# A nanobody against the strand and helix of a polyketide cyclase/dehydrase

A lone aspartate stands out among the alanines, arginines and serine on the helical side of this site. The target is a polyketide cyclase/dehydrase from Streptomyces, possibly a single domain of it, and the site combines that helical surface with the N-terminal β-strand. Binding has not been measured: every structure and effect described here comes from a model that predicts structures.

Target sequence: MTTTTVVVERRVAASPGRVWEAITDLPDLPRVLSGVQRVEVLTEGVFGVGTRWRETRRMLGREATEEMTVTECEPPDRYVTSAASHGMRYVSELSLRADGPSGSVLRMAFSARPAHGRTPGPLARLLARLGARAVSRALAKDLDDIARAVESRY

Starting nanobody sequence: QVQLQESGGGLVQAGSSLRLACAATGSIASLNSVGWYRQAPGKQRGMVAIIYRDGTTDYADSVKGRFTISRDNAKNTVYLQMNSLKPEDTATYYCHAQLSLYRGNFRIYISYWGQGTQVTVSS

Folding the sequences together gives this model.
């Protein structure tokens, strides 16, 4: 019934290009993102519109796998992903803007809605129980992980 | 978590009044803003009225003087009183709530949207 969008922004002490490299290096995501257990890239070629991968996350002792598709991509500034799972459609936007000569603001916007009148599945029901504040904490943790990975390289 | 349910829409003649209500689960007093947006077919969703936590309000120019937004924290409900309705006011009206949080290095915005209630104003 109610549609919710969660936006989290974080300053990162690295250039947008450096952050872009980290967030688009799909095979490396399990090392960078503590919440990601596995990534299986399903497409070949350069990261862009049409790139697909399966991403497995652990939340509250449960694993959930989502197939992600890039639906918009404007390197090195932003991309949008879509996933459909268990009666829900998820949309995520990752974007970057410069913050001074060597810094960035990294932004993630996340929303979920029921897909075509389908009954929500177990993952959708779990996310609904967690609420938007819990989702915001999970996104913030991802952004912290990204920041640590790119800031620690130098 | 926060759920928003709109009510009060309907079909009325020009010059009539309607009162929309947006009932929320959870405390609306803790939200940074609650407001109303509307969307006519083929148009983008546009702001109608917003009430902020401190009680200040903001209105679209096209509704100033005709629409009044108000809040009842005890009932967890925000109202839109729409007077002197015109055919141009015909739209689906959506309740929107926003929570903004600042935590260390983060800015967090959470937006909640209701399903909408139809308002149709005939000549």
């Amino acid at each position: 019934m109610t549609t919710t969008t969660v936006v989290v922004e974080r300053r990162v002490a690295a250039s947008p290009g450096r952050v872009w490299e980290a967030i688009t290096d799909l095979p490396d995501l399990p090392r960078v993102l503590s919440g990601v257990q596995r990534v299986e890239v399903l497409t070949e070629g350069v990261f862009g519109v049409g790139t697909r991968w399966r991403e497995t996350r652990r939340m509250l002792g449960r694993e959930a796998t989502e197939e992600m598709t890039v639906t918009e991509c404007e390197p090195p500034d932003r991309y949008v992903t879509s996933a459909a799972s268990h009666g829900m459609r998820y949309v995520s936007e990752l974007s970057l803007r410069a913050d001074g000569p060597s810094g960035s603001v990294l932004r993630m916007a996340f929303s979920a809605r029921p897909a075509h009148g389908r009954t929500p599945g177990p993952l959708a029901r779990l996310l609904a129980r967690l609420g938007a504040r819990a989702v915001s904490r999970a996104l913030a943790k991802d952004l912290d992980d990204i920041a640590r990975a790119v800031e620690s390289r130098y | 978590q926060v759920q928003l349910q709109e009510s009060g829409g309907g079909l009325v003649q020009a010059g009539s009044s309607l009162r929309l209500a947006c009932a929320a689960t959870g405390s609306i007093a803790s939200l940074n803003s609650v407001g109303w947006y509307r969307q006519a077919p083929g148009k983008q969703r546009g702001m109608v009225a917003i009430i902020y936590r401190d009680g200040t309000t903001d209105y679209a120019d096209s509704v100033k003087g005709r629409f009044t937004i108000s809040r009842d924290n005890a009932k967890n409900t925000v109202y839109l009183q729409m007077n002197s309705l015109k055919p141009e006011d015909t739209a689906t009206y959506y309740c929107h709530a926003q929570l903004s949080l600042y935590r260390g290095n983060f800015r967090i915005y959470i937006s909640y949207w209701g399903q909408g209630t139809q308002v149709t104003v005939s000549s």

Residues are numbered sequentially along each chain, without an antibody numbering scheme. In the starting complex, the nanobody's CDR3 and adjoining framework lie along the target's strand. Nanobody residues Arg107, Tyr109, Ser111 and Trp113 form backbone hydrogen bonds with the target's Glu9, Val7, Thr5 and Thr3, respectively. The intervening side chains of Phe106, Ile108, Ile110 and Tyr112 reach across strand and helix, with Phe106 touching the target's aspartate, Asp144.

All mutations are in the nanobody. Each variant is made from the current lead, the best design up to that point, and is compared with it.

## CDR3 beside the target's arginines

R103M makes the nanobody less likely to bind, by the model, and the starting design remains the lead. Arg103 in CDR3 lies close to the target's Arg137, a pairing of like charges. Methionine removes that charge but finds no lasting contact of its own. Relieving the apparent repulsion is, it seems, not enough.

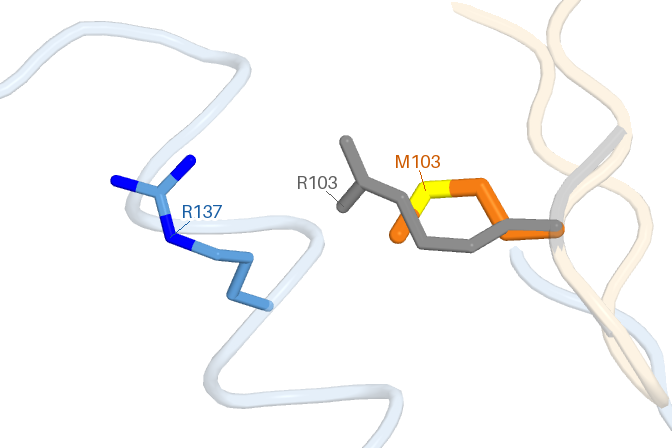
R103M beside the target's Arg137, with the old side chain in gray, the new one in orange and the target in blue. Only one of the repeated predictions is pictured each time, with dashes for its possible hydrogen bonds; the text counts only contacts that most of the models share.

With N105R, binding becomes more likely in the prediction, and this variant becomes the current lead. Asn105 rests against the target's Arg10. Arginine keeps that contact and also forms a salt bridge with the target's Asp144. Reaching the carboxylate plausibly outweighs the cost of placing another positive charge near Arg10.

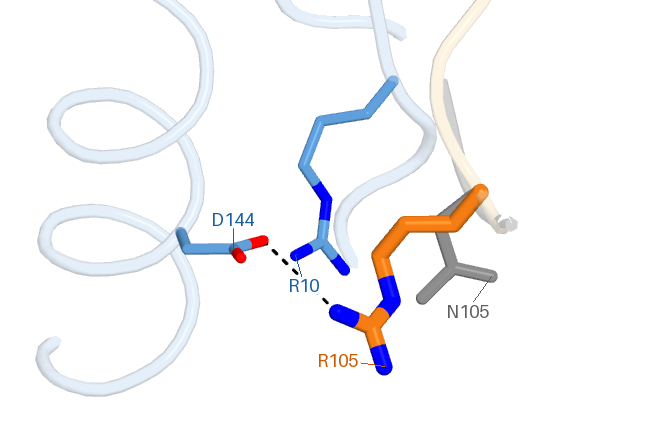
N105R with the target's Arg10 and Asp144.

The model rates R103L much less likely to bind, and it is set aside. In this lead Arg103 only grazes the target's Arg137, and leucine makes no stable contact, while the nanobody's Arg107 comes to rest against the target's Glu9. Such small differences do not explain so large a drop.

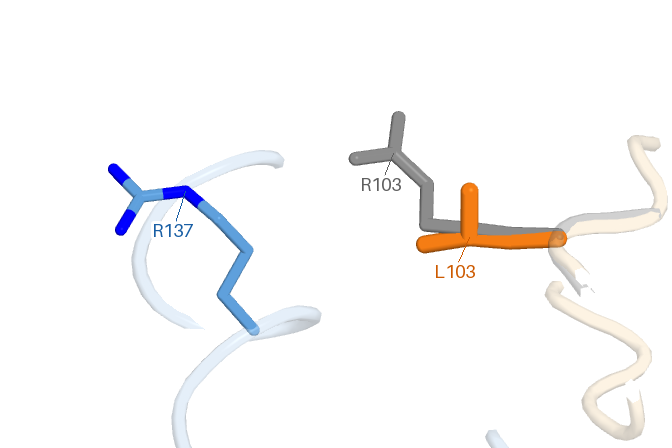
R103L near the target's Arg137.

## CDR1 and the periphery

A29E leaves the predicted likelihood of binding about the same and is not kept. Neither alanine nor glutamate at this CDR1 position holds a contact with the target, so the new charge has no evident partner. Elsewhere, the nanobody's Arg103 gains a hydrogen bond to the target's Ser136, without apparent benefit.

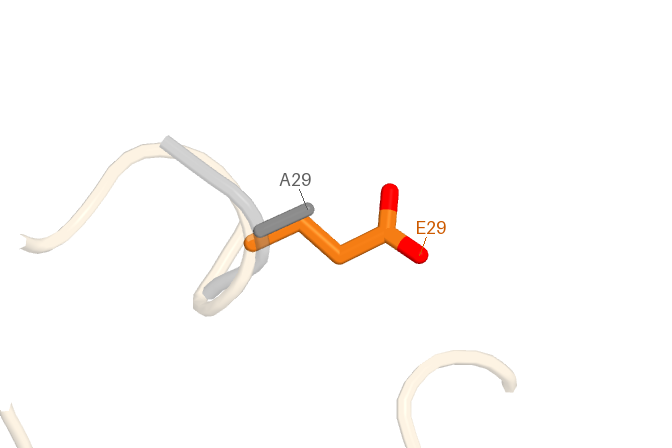
A29E, with no target residue close enough to be drawn.

## Side chains spanning strand and helix

The I110F variant is less likely to bind, according to the model, so isoleucine stays. Ile110 in CDR3 sits against the target's Val6 on the strand and Ala132 and Arg133 on the helix. Phenylalanine keeps Val6 and Ala132 but exchanges Arg133 for Ser136, which the nanobody's Ile108 no longer touches. The ring may crowd a space better suited to a compact, β-branched side chain.

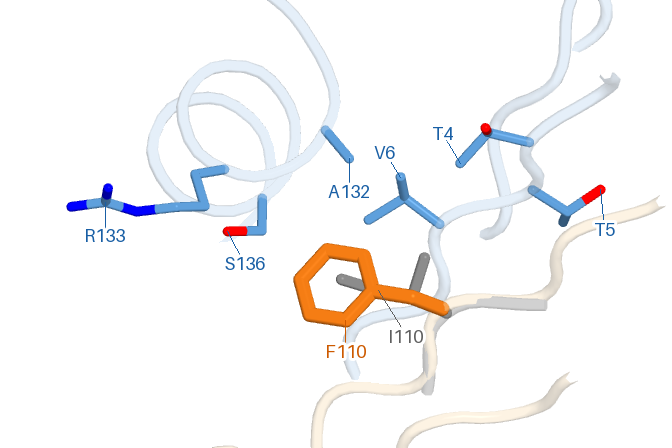
I110F among the target's Val6, Ala132, Arg133 and Ser136.

For R105G, the modelled chance of binding falls sharply, and the lead is unchanged. Glycine offers neither the packing against the target's Arg10 nor the salt bridge to Asp144, and the model can no longer place the nanobody with confidence. Lost side-chain contacts and a more flexible loop could both contribute.

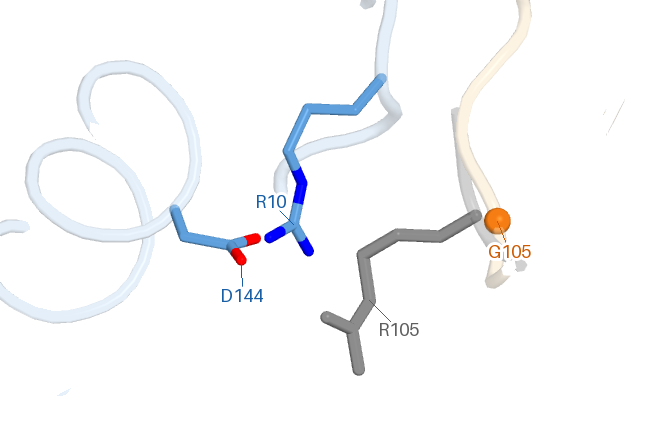
R105G with the target's Arg10 and Asp144.

Y112L is predicted to be far less likely to bind and is discarded. Tyr112, at the end of CDR3, lies against the target's Thr2 and Thr4. With leucine there is no reliable model of the complex, so new contacts cannot be described. A broad ring may cover this end of the strand in a way that a shorter aliphatic side chain cannot.

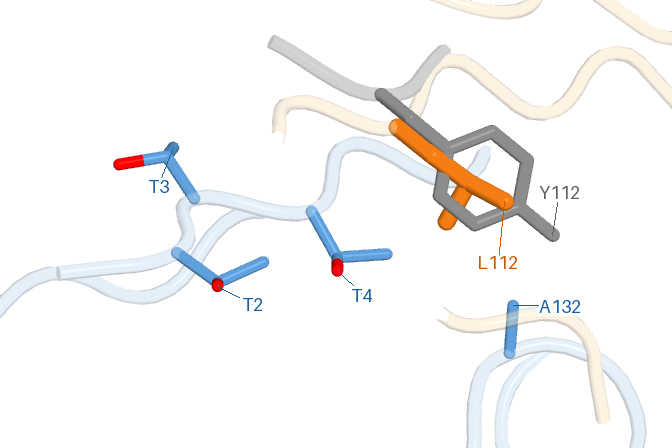
Y112L beside the target's Thr2, Thr3, Thr4 and Ala132.

The combination T57I+R103L+R105D is much less likely to bind, by the model, and none of it is retained. Thr57 in CDR2 has no regular target contact, Arg103 only brushes the target's Arg137, and Arg105 pairs with Asp144. The variant's placement is uncertain. Aspartate at 105 would put a negative charge near Asp144, but R103L alone already causes a large drop in this lead, so the effects cannot be separated.

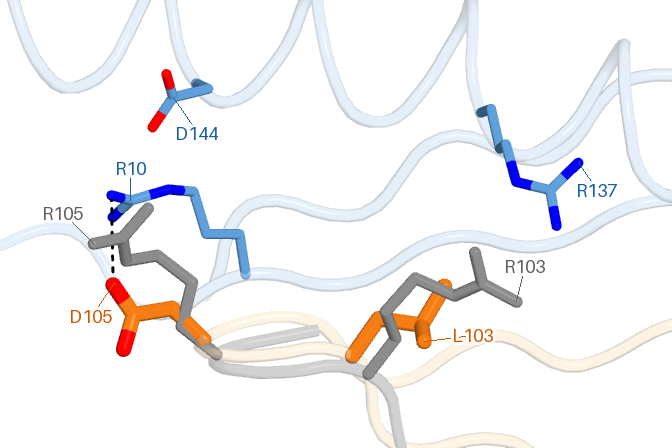
R105D and R103L with the target's Arg10, Arg137 and Asp144.

## Around the target's Glu9 and Asp144

F106W lowers the predicted likelihood of binding and is not adopted. Phe106 in CDR3 contacts the target's Val8, Arg10, Ala140 and Asp144. Tryptophan keeps these and adds hydrogen bonds to Asp144 and the backbone of Ala140, while the nanobody's Tyr109 gains contact with Glu9. The added contacts do not account for the decline, though the bulky indole may be hard to accommodate.

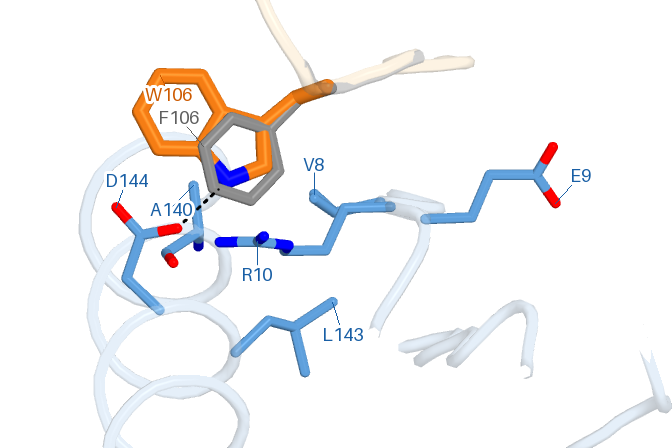
F106W among the target's Val8, Arg10, Ala140 and Asp144.

R107F, in the model's estimate, is far less likely to bind, and arginine remains. The backbone hydrogen bond from this CDR3 position to the target's Glu9 survives, and the phenyl ring now lies against Glu9 as well. One possible cause is the loss of positive charge beside the glutamate, although Arg107 shows no steady salt bridge to it.

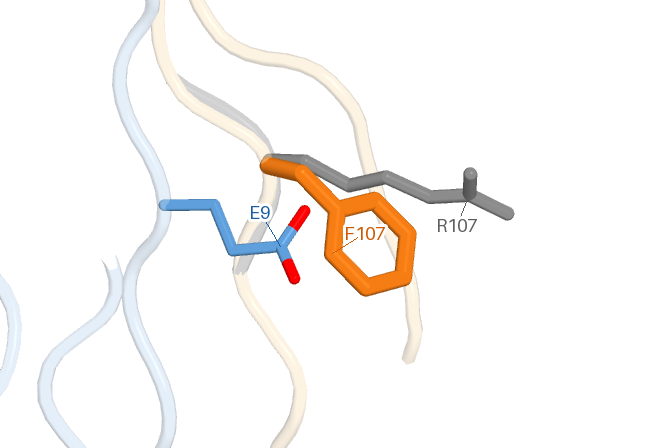
R107F beside the target's Glu9.

By the model, F106N is more likely to bind, and it joins N105R in the current lead. Asparagine still touches the target's Val8, Arg10 and Ala140, but replaces the ring's packing against Asp144 with a hydrogen bond. Since tryptophan also bonds to Asp144 yet fares worse than phenylalanine, the advantage probably lies in supplying a donor on a small side chain.

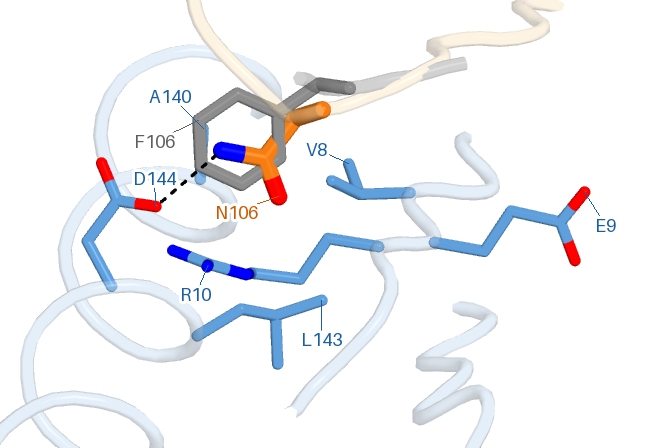
F106N among the target's Val8, Arg10, Ala140 and Asp144.

## Along the paired strands

R103L+I108V+S111E is about as likely to bind as the current lead, by prediction, and is not carried forward. In place of Arg103's like-charge contact with the target's Arg137, leucine settles against Ser136, Arg137 and Ala140. Valine at 108 keeps Val8 but loses Ser136, and glutamate at 111 preserves the backbone bond to Thr5. The nanobody's Ile110 also loses contact with Arg133. Gains and losses may cancel, but no mutation is isolated.

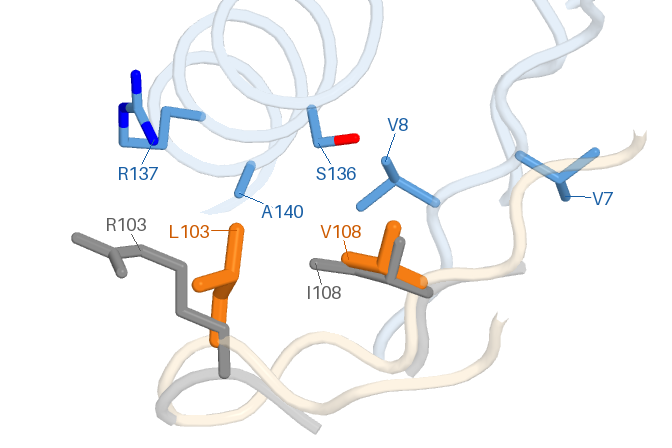
R103L and I108V with the target's Val8, Ser136, Arg137 and Ala140.

The R107Y variant comes out of the model less likely to bind, and the lead stands. Tyrosine maintains the backbone bond to the target's Glu9, but the nanobody shifts on the target. As with phenylalanine, an intact backbone bond does not ensure a neutral result, which suggests that arginine's charge or flexibility matters here.

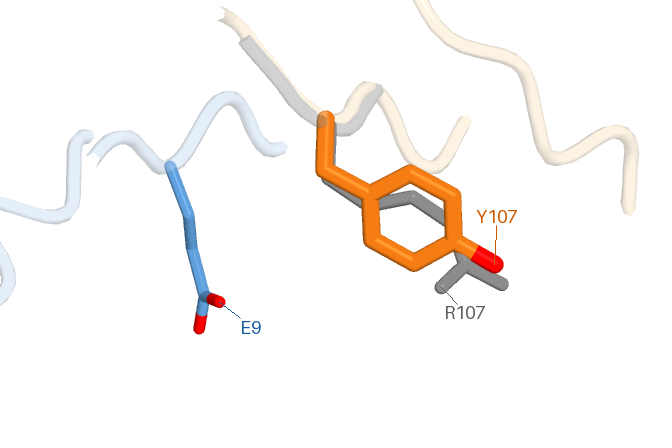
R107Y beside the target's Glu9.

Y112L, now in the lead carrying Asn106, makes binding much less likely in the model and is not kept. Here tyrosine touches the target's Thr2, Thr4 and Ala132, whereas leucine reaches only the threonines. A large drop in both backgrounds points to a need for the ring's breadth and reach, beyond any single contact with Ala132.

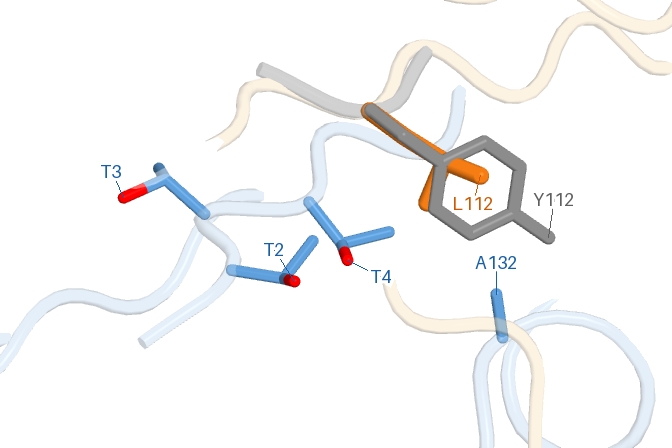
Y112L with the target's Thr2, Thr4 and Ala132.

## The helical face and its surroundings

L101F+Y102T+R103L is more likely to bind, the model predicts, and all three CDR3 mutations enter the current lead. Leu101 just grazes the target's Arg133, and phenylalanine lightly touches Ser136 as well. Position 102 has no stable contact as tyrosine or threonine. Leu103 rests against Arg137 without arginine's like charge, while the nanobody's Ile110 loses contact with Val6. The gain belongs to the set. Because R103L alone is strongly unfavorable in an earlier lead, its value probably depends on the surrounding loop.

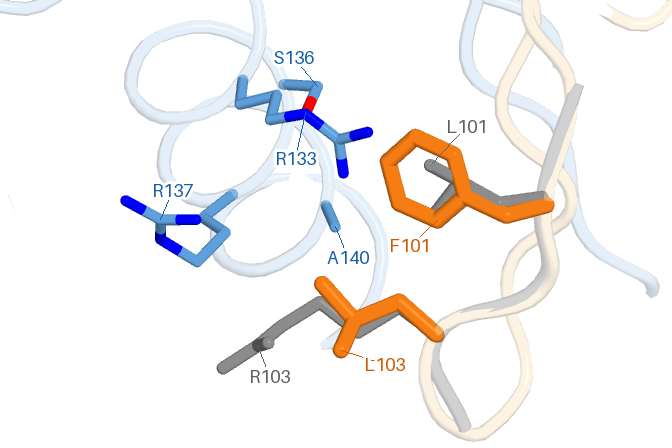
R103L and L101F with the target's Arg133, Ser136, Arg137 and Ala140.

With S30D+R53T+I108V, the computed likelihood of binding is essentially unchanged, and the lead is retained. Position 30 in CDR1 and position 53 in CDR2 have no persistent target contacts before or after. Valine at 108 touches the target's Val8 and Ser136 just as isoleucine does, so the shorter side chain appears tolerable in this setting.

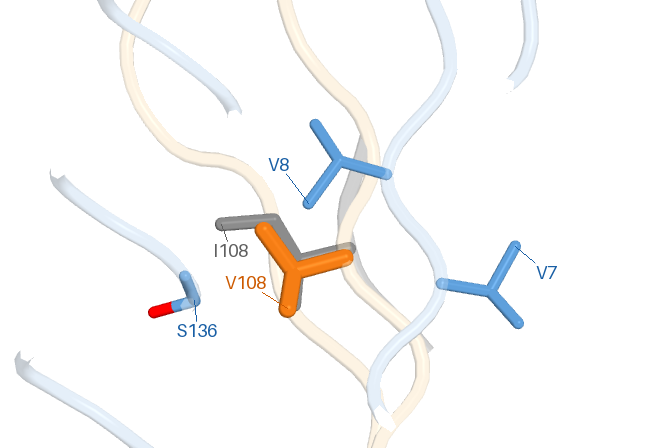
I108V with the target's Val7, Val8 and Ser136.

N106L sharply reduces the modelled likelihood of binding, so asparagine stays. Leucine keeps the contacts with the target's Val8, Arg10 and Ala140 and adds Leu143, but cannot hydrogen-bond to Asp144. The nanobody's Leu103 also comes away from Arg137. As the two side chains are similar in size, the amide's polarity seems more valuable than extra hydrophobic contact.

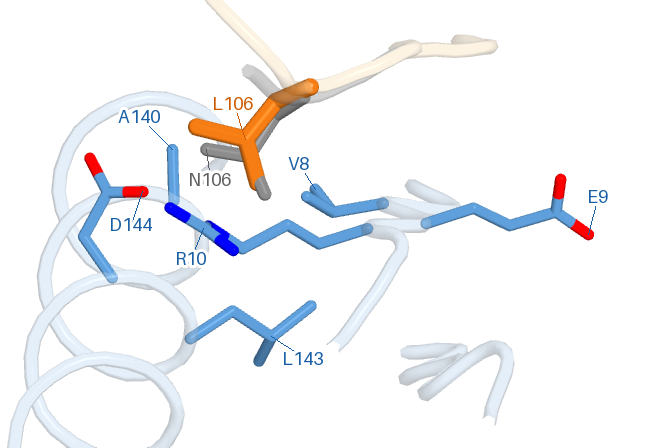
N106L among the target's Val8, Arg10, Ala140, Leu143 and Asp144.

The model finds F101D+L103Q+I110L far less likely to bind, and it is not taken up. Asp101 turns a light touch on the target's Arg133 into a salt bridge, and Gln103 stays against Arg137. Leucine at 110 keeps Ala132 but trades Arg133 for Val6. In the framework, Gln115 loses its hydrogen bond to the backbone of the target's Met1. The new salt bridge does not rescue the combination, and no single mutation can be blamed.

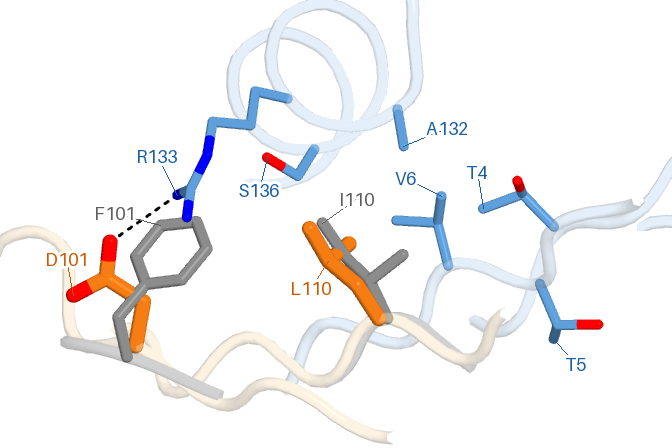
I110L and F101D with the target's Val6, Ala132, Arg133 and Ser136.

## The interface as a whole

The best design carries L101F+Y102T+R103L+N105R+F106N. By the model, it is much more likely to bind than the starting nanobody, and its interface is predicted with confidence.

Final sequence: QVQLQESGGGLVQAGSSLRLACAATGSIASLNSVGWYRQAPGKQRGMVAIIYRDGTTDYADSVKGRFTISRDNAKNTVYLQMNSLKPEDTATYYCHAQLSFTLGRNRIYISYWGQGTQVTVSS

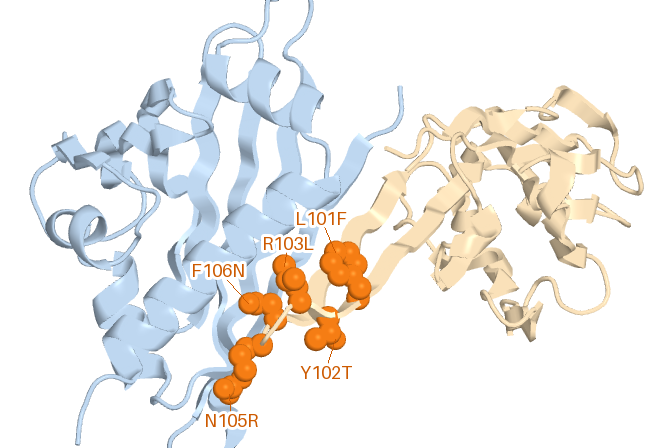
The final complex, with the target in pale blue, the nanobody in pale orange and the side chains that differ from the start as orange spheres.

The predictions favor a binder that pairs with the target's N-terminal strand, here through the backbone of positions 107, 109, 111 and 113, with framework residues Leu4 and Gln115 holding the target's Thr2 and Met1. Along that pairing, they prefer arginine to an aromatic residue at 107, isoleucine to phenylalanine at 110, and tyrosine to leucine at 112. Position 108 appears to accept isoleucine or valine.

Near the target's Asp144, the model favors a small hydrogen-bond donor, asparagine, at 106 and arginine at 105. In the final complex Asn106 bonds to Asp144, while Arg105 rests against Arg10 and no longer shows its earlier salt bridge. Leucine at 103 is supported only in the company of Phe101 and Thr102, and the CDR1 and CDR2 mutations tested offer no evident gain. The predictions argue against glycine at 105, tryptophan or leucine at 106, and replacing Arg103 with a hydrophobic residue on its own.